# Editing a minibinder against a HypC/HybG/HupF chaperone

The binder covers a largely hydrophobic surface on a bacterial hydrogenase formation chaperone of the HypC/HybG/HupF family. This surface spans the target's N-terminus, neighbouring strands and loops, and a helical stretch where leucines and phenylalanines lie among acidic residues.

Target sequence: MCLAIPAKVISVEGKLATVELAGTRAQARLDALGEEVRAGDWLLIHTGFAIRRLDPQDAQETLKLFDELFSSLEREDAG

Starting design, an 89-residue helical minibinder: SEETRRHIVEIAKKILRRQYGDIDVREIVRIIEEFAREQGVSFFPDPDSDSSVIDLEDALENGDIDAAYEIIRRYYDSTRDFWRRRRAQ

This is the structural model for those sequences.
């Protein structure tokens, strides 16, 4: 997967986080992340692994870019 | 439309820069592959999908809009229903 969607942490249990990812629930592994993660944090997830904790504003700006990307791809399909 | 495809590639480029910033994408892929191997799990559907972010970075560095678009399109086609649900919310 070449692009990662920012995910909001709902809960953490050991090295496994339950996150909200684009309106659905998913799990992400925290094994590669060297920092503590709490509910409400935003994560960059690559192939099921959290690789960064994101600033909330940065996460929102990234989500806006995904929305624009998705809209543009939908328009290409419709045409 | 060529204009629309170039716009799509530009958005993807912005996302990639925000996600990885100063970090070499190749380094991140190596780290994730190492962790997956150590844990005995594969989160990559196949080895070629692991290289797709590297291929996208290479295409963008070379200014190869057609190559970049094909990579982005494949990603979108494989996750189309997921993205459509996000837009509905």
């Amino acid at each position: 997967m070449c692009l990662a969607i920012p995910a909001k942490v709902i809960s953490v249990e050991g090295k496994l986080a339950t996150v909200e990812l684009a309106g659905t629930r998913a799990q992400a592994r925290l094994d590669a992340l060297g920092e503590e993660v709490r509910a409400g944090d935003w994560l960059l997830i690559h192939t099921g692994f959290a690789i960064r904790r994101l600033d909330p504003q940065d996460a929102q700006e990234t989500l806006k870019l995904f929305d624009e990307l998705f809209s543009s791809l939908e328009r290409e399909d419709a045409g | 439309s060529e204009e629309t495809r170039r716009h799509i590639v530009e958005i993807a480029k912005k996302i990639l820069r925000r996600q990885y910033g100063d970090i070499d994408v190749r380094e991140i892929v190596r780290i994730i592959e190492e962790f997956a191997r150590e844990q005995g799990v594969s989160f990559f559907p196949d080895p070629d999908s692991d290289s797709s972010v590297i291929d996208l970075e290479d295409a963008l560095e070379n200014g190869d809009i057609d190559a970049a678009y094909e990579i982005i399109r494949r990603y979108y086609d494989s996750t189309r229903d997921f993205w459509r649900r996000r837009r509905a919310q």

All structures and binding outcomes here are computed, not measured. Each round applies several edits to the current lead, initially the starting design. Edited positions always belong to the binder.

## Round 1: isoleucine 8 to tyrosine, phenylalanine 43 to leucine, arginine 80 to leucine

Ile8, in the first helix, packs against target Leu69, Ser72 and Leu73. Loop residue Phe43 rests on target Thr47, and Arg80 grazes target Asp77. According to the prediction, the variant binds worse than the current lead.

Tyr8 keeps the packing and hydrogen-bonds to target Glu76, but binder Ser1, Thr4 and Arg5 all lose that glutamate. Neither leucine holds a contact. The new bond may be poor compensation for those lost.

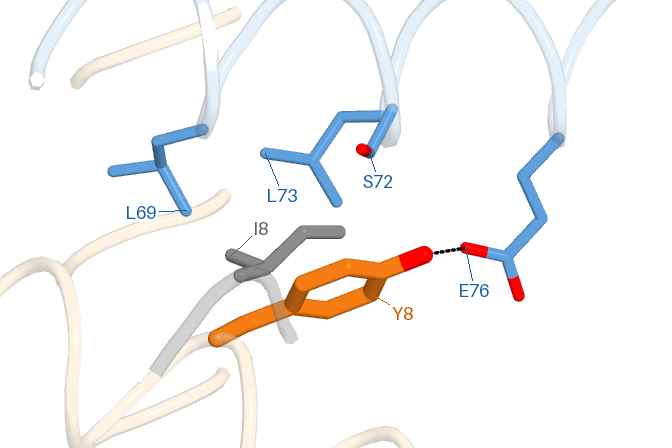
Isoleucine 8 to tyrosine beside target Leu69, Ser72, Leu73 and Glu76, with the old side chain gray, the new one orange and target residues blue. Dashes in these pictures mark polar contacts in a single prediction; a bond that most other predictions lack is treated as absent in the text.

## Round 2: glutamine 19 to valine, phenylalanine 43 to leucine, arginine 87 to methionine

Gln19, in the first helix, packs against target Ala4 and Leu44 and hydrogen-bonds to Ala4 and Arg52. Phe43 touches target Thr47, while Arg87 brushes target Ser71. The computational screen predicts essentially unchanged binding, and the lead stays.

Val19 retains the packing without the hydrogen bonds, Leu43 disengages, and Met87 settles against target Phe70, Ser71 and Glu74. Gains and losses may cancel.

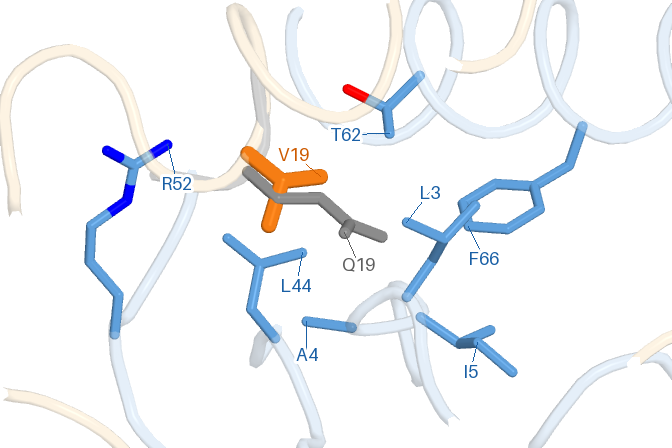
Glutamine 19 to valine near target Ala4, Leu44 and Arg52.

## Round 3: isoleucine 28 to threonine, alanine 36 to leucine, valine 53 to histidine

In the second helix, Ile28 touches target Ile51 and Ala36 touches target Phe49. Loop residue Val53 lies against target Cys2. With these edits, predicted binding goes up, and the variant becomes the current lead.

The binder shifts on the target. Thr28 keeps Ile51, the longer Leu36 reaches target Thr47, and His53 has no stable partner. Binder Tyr20 now engages target Met1 and the Cys2 backbone. The new seating may explain the gain, which cannot be assigned to one edit.

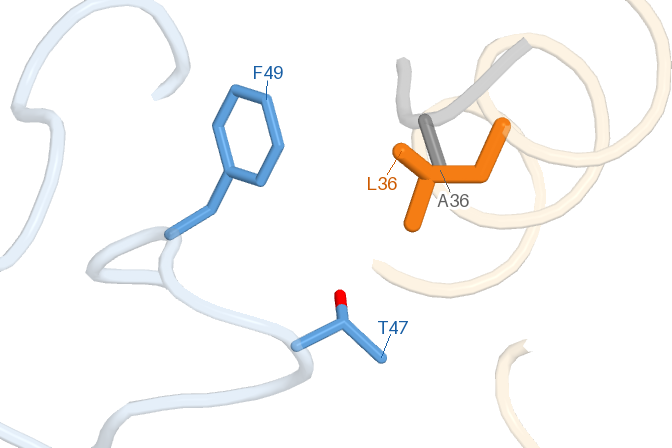
Alanine 36 to leucine beside target Thr47 and Phe49.

## Round 4: glutamine 39 to histidine, tyrosine 75 to methionine

Gln39 makes no lasting target contact. Tyr75, in the fourth helix, packs against target Leu3, Ile5 and Phe66 and hydrogen-bonds to the Ile5 backbone. The variant is predicted to bind better than the current lead and replaces it, carrying the round 3 edits forward.

Met75 gives up the hydrogen bond but adds target Phe70 to its packing. A flexible, nonpolar chain plausibly suits this hydrophobic cluster, although a contribution from His39, still without a partner, cannot be excluded.

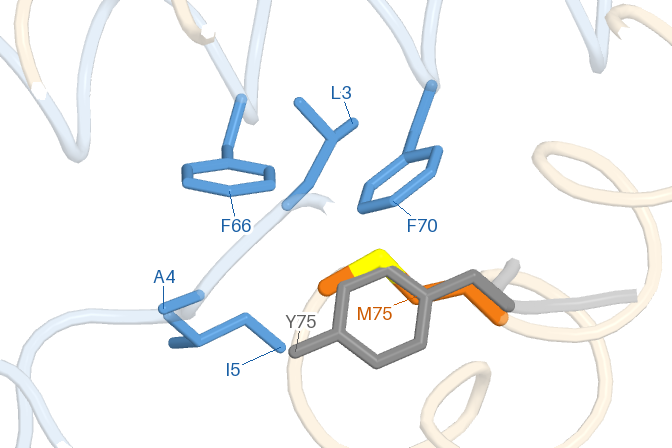
Tyrosine 75 to methionine among target Leu3, Ile5, Phe66 and Phe70.

## Round 5: alanine 12 to valine, arginine 84 to leucine

Ala12, in the first helix, makes glancing contact with target Leu3 and Leu69, as Arg84 does with target Glu74. The screen predicts that these edits greatly weaken binding.

Val12 packs against both leucines, but binder Ile8 loses target Leu69, and binder Val29 and Asp55 lose contacts with target Met1. Leu84 remains marginal. The branched valine may crowd a closely fitted spot.

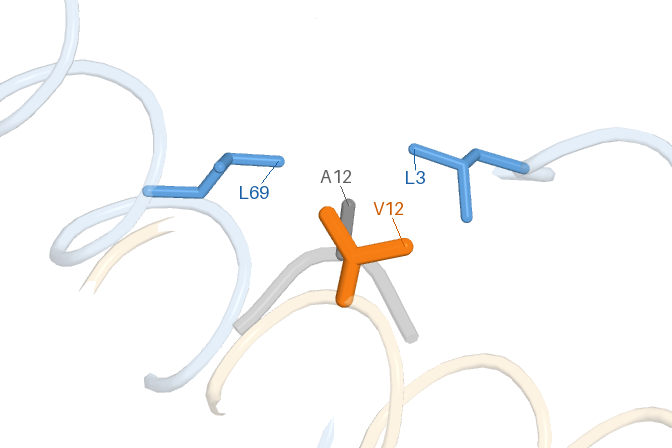
Alanine 12 to valine beside target Leu3 and Leu69.

## Round 6: threonine 4 to serine, alanine 12 to valine, methionine 75 to tryptophan

Thr4 rests on target Glu76, Ala12 skims target Leu3 and Leu69, and Met75 sits among target Leu3, Ile5, Phe66 and Phe70. Here, modelled binding goes down.

Ser4 hydrogen-bonds to Glu76, while the bulky Trp75 loses Ile5. Val12 again packs against both leucines as binder Ile8 loses Leu69. The repetition supports crowding at position 12 without isolating it.

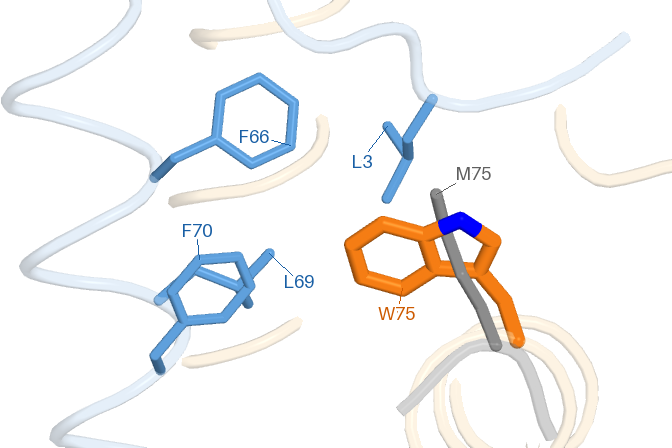
Methionine 75 to tryptophan near target Leu3, Phe66, Leu69 and Phe70, with the old binder laid onto the new pose.

## Round 7: proline 45 to alanine, aspartate 50 to alanine, tyrosine 76 to arginine

Loop residues Pro45 and Asp50 have no steady target partners. Tyr76, in the fourth helix, packs against target Phe70, Leu73 and Glu74 and hydrogen-bonds to Glu74. According to the prediction, the variant binds far worse than the current lead.

Arg76 keeps Phe70 and Leu73 but trades Glu74 for a salt bridge to target Asp77. Ala45 stays clear and Ala50 grazes target Met1. Arginine may replace the aromatic ring poorly, or the loop edits may alter the binder's shape.

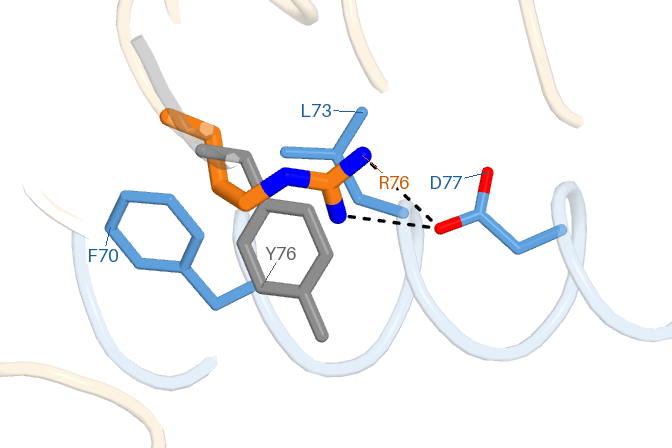
Tyrosine 76 to arginine near target Phe70, Leu73 and Asp77, with the old binder laid onto the new pose.

## Round 8: tyrosine 20 to phenylalanine, serine 49 to alanine

Tyr20, in the first helix, touches target Met1 and hydrogen-bonds to the Cys2 backbone. Loop residue Ser49 has no stable contact. The screen predicts about the same binding, so the lead is retained.

Phe20 packs against target Ile51 instead, and Ala49 remains unengaged. The tyrosine hydroxyl appears dispensable when the ring finds other packing.

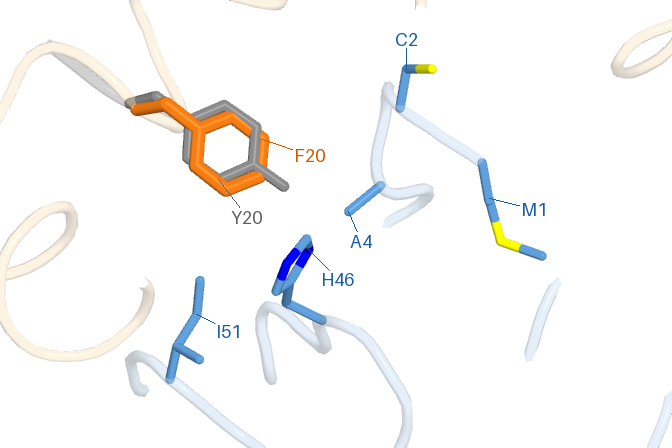
Tyrosine 20 to phenylalanine near target Met1, Cys2 and Ile51.

## Round 9: lysine 14 to arginine, glutamine 19 to valine, isoleucine 32 to leucine

Lys14 lies against target Leu65. Gln19 contacts target Ala4 and Leu44, hydrogen-bonding to the Ala4 backbone. Ile32, in the second helix, packs against target Ala32 and Phe49. With these edits, predicted binding falls sharply.

The binder moves. Arg14 keeps Leu65, but Val19 retains only Leu44 and Leu32 only Phe49. Since Val19 was tolerated in round 2, the loss may reflect its accompanying edits or the lead's altered seating.

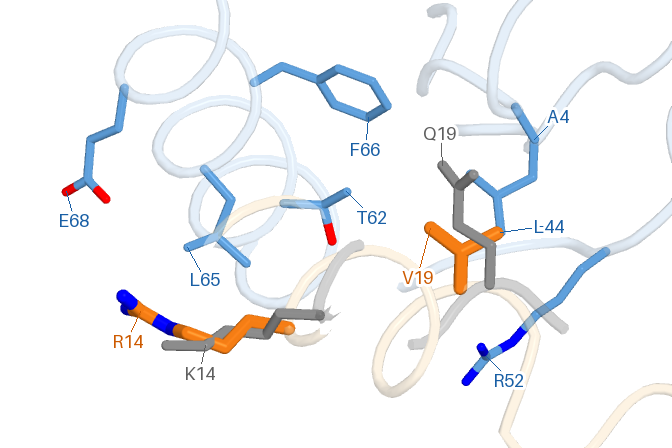
Glutamine 19 to valine and lysine 14 to arginine near target Ala4, Leu44 and Leu65.

## Round 10: isoleucine 15 to valine, arginine 18 to glutamine, tyrosine 20 to phenylalanine

Ile15 packs against target Leu3, Leu65 and Phe66. Arg18 forms salt bridges with target Asp58 and Glu61 and hydrogen bonds with Thr62 and Arg52. Tyr20 engages target Met1 and Cys2. The variant is predicted to bind worse than the current lead.

Val15 keeps its partners and Phe20 touches target Met1 and Ile51, but Gln18 retains only the backbone bond to Arg52. With Phe20 tolerated earlier, the lost charge pairing is a likely cause, though the smaller valine may contribute.

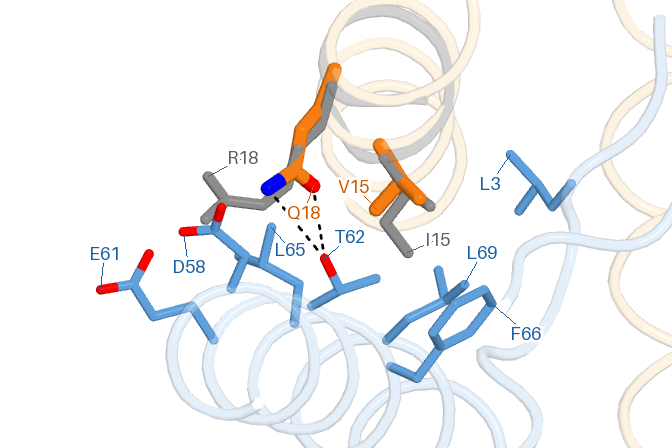
Isoleucine 15 to valine and arginine 18 to glutamine near target Leu3, Asp58, Glu61, Thr62, Leu65 and Phe66.

## Round 11: glutamine 19 to leucine, aspartate 55 to arginine, tryptophan 83 to leucine

Gln19 contacts target Ala4 and Leu44, and loop residue Asp55 hydrogen-bonds to the target's Met1 backbone. Tryptophan at position 83, in the fourth helix, spans target Ile5, Leu63, Phe66, Asp67 and Phe70. The screen predicts much weaker binding.

The pose changes. Leu19 extends its packing to target Leu54, Thr62 and Phe66, but Arg55 detaches and Leu83 touches only target Ala22. Losing the broad indole ring and the N-terminal bond probably outweighs the added packing.

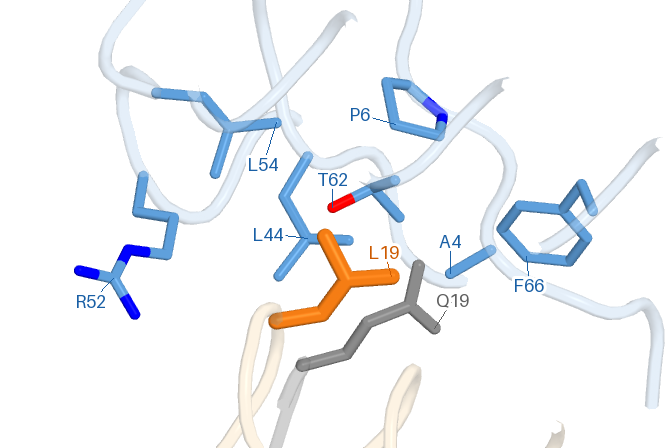
Glutamine 19 to leucine among target Ala4, Leu44, Arg52, Leu54, Thr62 and Phe66.

## Round 12: isoleucine 15 to valine, phenylalanine 43 to methionine, tyrosine 76 to leucine

Ile15 meets target Leu3, Leu65 and Phe66, Phe43 covers target Thr47 and Phe49, and Tyr76 contacts target Phe70, Leu73 and Glu74. Modelled binding drops steeply with these edits.

Val15 keeps its partners, whereas Met43 only brushes target Gly48. Leu76 gains target Leu3 and Leu69 but loses Glu74, as arginine did. Binder Asp55 also releases target Met1. Removing either aromatic ring could underlie the loss.

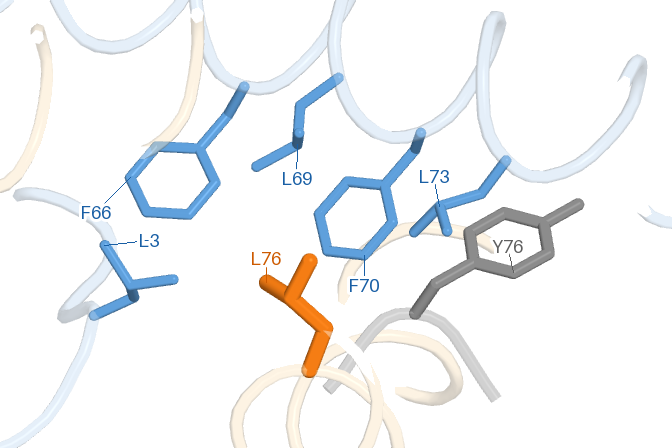
Tyrosine 76 to leucine among target Leu3, Leu69, Phe70 and Leu73, with the old binder laid onto the new pose.

## Round 13: arginine 5 to histidine, leucine 56 to valine, glutamate 57 to glutamine

Arg5 forms a salt bridge with target Glu76. In the third helix, Leu56 packs against target Cys2 and Leu3, and Glu57 pairs backbone to backbone with target Met1. According to the prediction, this variant binds worse than the current lead.

His5 offers Glu76 a hydrogen bond in place of the salt bridge, while Val56 and Gln57 scarcely reach Met1. A looser hold on the target's N-terminus is a plausible cause.

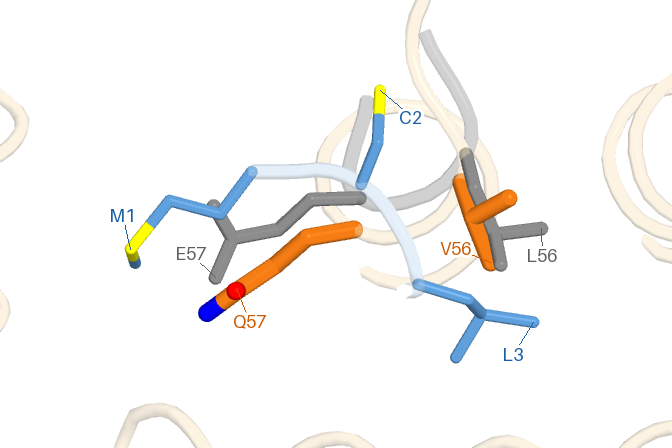
Leucine 56 to valine and glutamate 57 to glutamine beside target Met1, Cys2 and Leu3.

## Round 14: glutamine 19 to valine, isoleucine 32 to leucine

Gln19 engages target Ala4 and Leu44, and Ile32 engages target Ala32 and Phe49. The screen predicts that this pair greatly weakens binding.

As in round 9, the binder shifts, Val19 loses Ala4 and Leu32 loses target Ala32. The predicted loss therefore does not require the edit at position 14. Leucine's different branching may unsettle the fit, but its effect is not separated from the valine's.

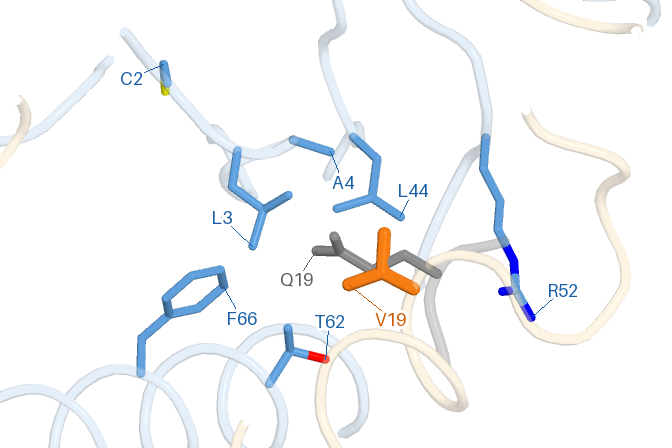
Glutamine 19 to valine near target Leu3, Ala4, Leu44 and Arg52.

## Round 15: leucine 16 to isoleucine, phenylalanine 44 to isoleucine, tryptophan 83 to tyrosine

Leu16 touches target Leu3, and loop residue Phe44 has no steady partner. Trp83 covers target Ile5, Leu63, Phe66, Asp67 and Phe70. With these edits, predicted binding goes down by a large margin.

The binder repositions. Ile16 adds target Met1 and Ile44 stays unengaged, but Tyr83 leaves the patch and merely grazes target Ala22. Together with round 11, this suggests that smaller side chains, even aromatic ones, cannot stand in for the tryptophan.

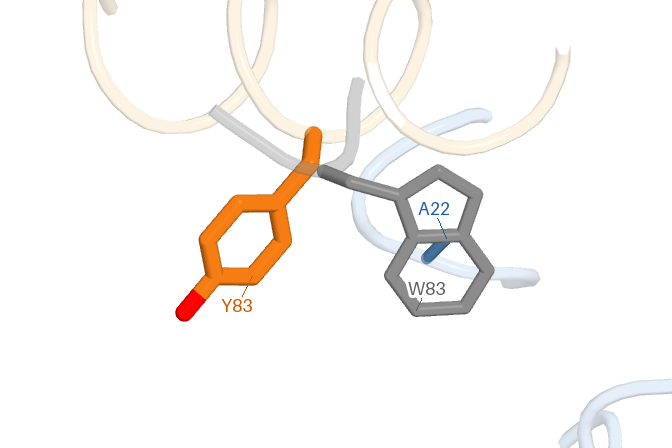
Tryptophan 83 to tyrosine near target Ala22, with the old binder laid onto the new pose.

## Round 16: aspartate 50 to alanine, tyrosine 76 to arginine

Asp50 lacks a stable target contact, while Tyr76 packs against target Phe70, Leu73 and Glu74 and hydrogen-bonds to the last. The variant is predicted to bind far worse than the current lead.

Arg76 again exchanges Glu74 for Asp77, and Ala50 has no partner. The round 7 result thus recurs with Pro45 intact. Losing the tyrosine is the likelier cause, given round 12, though Asp50 could support its own loop.

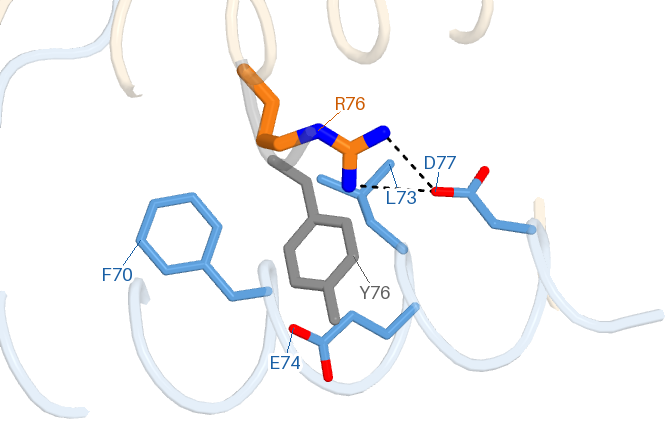
Tyrosine 76 to arginine near target Phe70, Leu73, Glu74 and Asp77, with the old binder laid onto the new pose.

## Round 17: arginine 5 to lysine, tyrosine 20 to isoleucine, leucine 36 to glutamine

Arg5 pairs with target Glu76, Tyr20 engages target Met1 and Cys2, and Leu36 rests on target Thr47. The screen predicts that these edits weaken binding.

Lys5 loses Glu76 despite its positive charge, and Ile20 keeps only Met1. Gln36 adds hydrogen bonds to Thr47, which apparently fail to offset the lost salt bridge and aromatic ring.

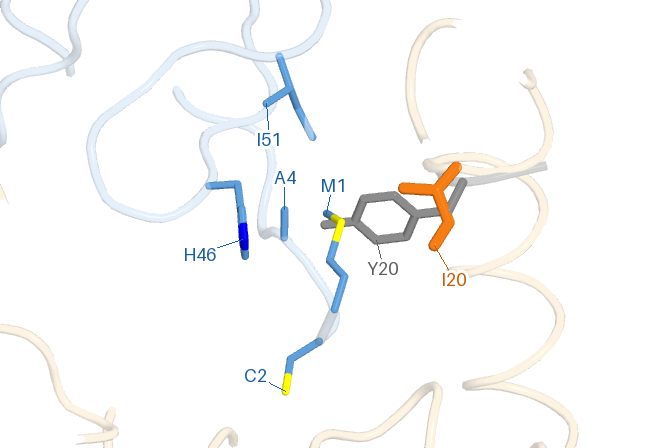
Tyrosine 20 to isoleucine near target Met1, Cys2 and Ile51.

## The final design

The best design overall comes from round 4. It combines isoleucine 28 to threonine, alanine 36 to leucine, valine 53 to histidine, glutamine 39 to histidine and tyrosine 75 to methionine. It is predicted to bind far better than the starting design, with a confidently modelled interface.

Final sequence: SEETRRHIVEIAKKILRRQYGDIDVRETVRIIEEFLREHGVSFFPDPDSDSSHIDLEDALENGDIDAAYEIIRRMYDSTRDFWRRRRAQ

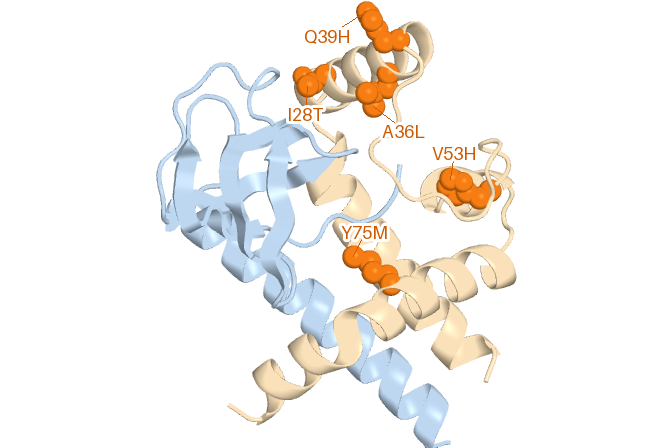
The whole final complex, with the target pale blue, the binder pale orange and side chains that differ from the start as orange spheres.

## What the target wants from a binder

Because edits came in groups, preferences at single positions are inferences. The predictions favor close nonpolar coverage of target Leu3, Ile5, Phe66, Leu69 and Phe70. The binder supplies it with isoleucines at 8 and 15, a flexible methionine at 75, tyrosine at 76 and a broad tryptophan at 83, with a small alanine at 12. Binder Ile32, Leu36 and Phe43 cover the adjoining surface around target Thr47 and Phe49.

The predictions also favor holding the target's N-terminal residues through binder Gln19, Asp55, Leu56 and Glu57, with either tyrosine or phenylalanine at 20. At the acidic rim, they favor binder Arg18 against target Asp58 and Glu61, and binder Arg5 against target Glu76.

They argue against enlarging binder Ala12, shrinking Trp83, replacing Tyr76 with arginine or leucine, and combining Val19 with Leu32. New hydrogen bonds or salt bridges generally bring no predicted benefit when established contacts are lost alongside them.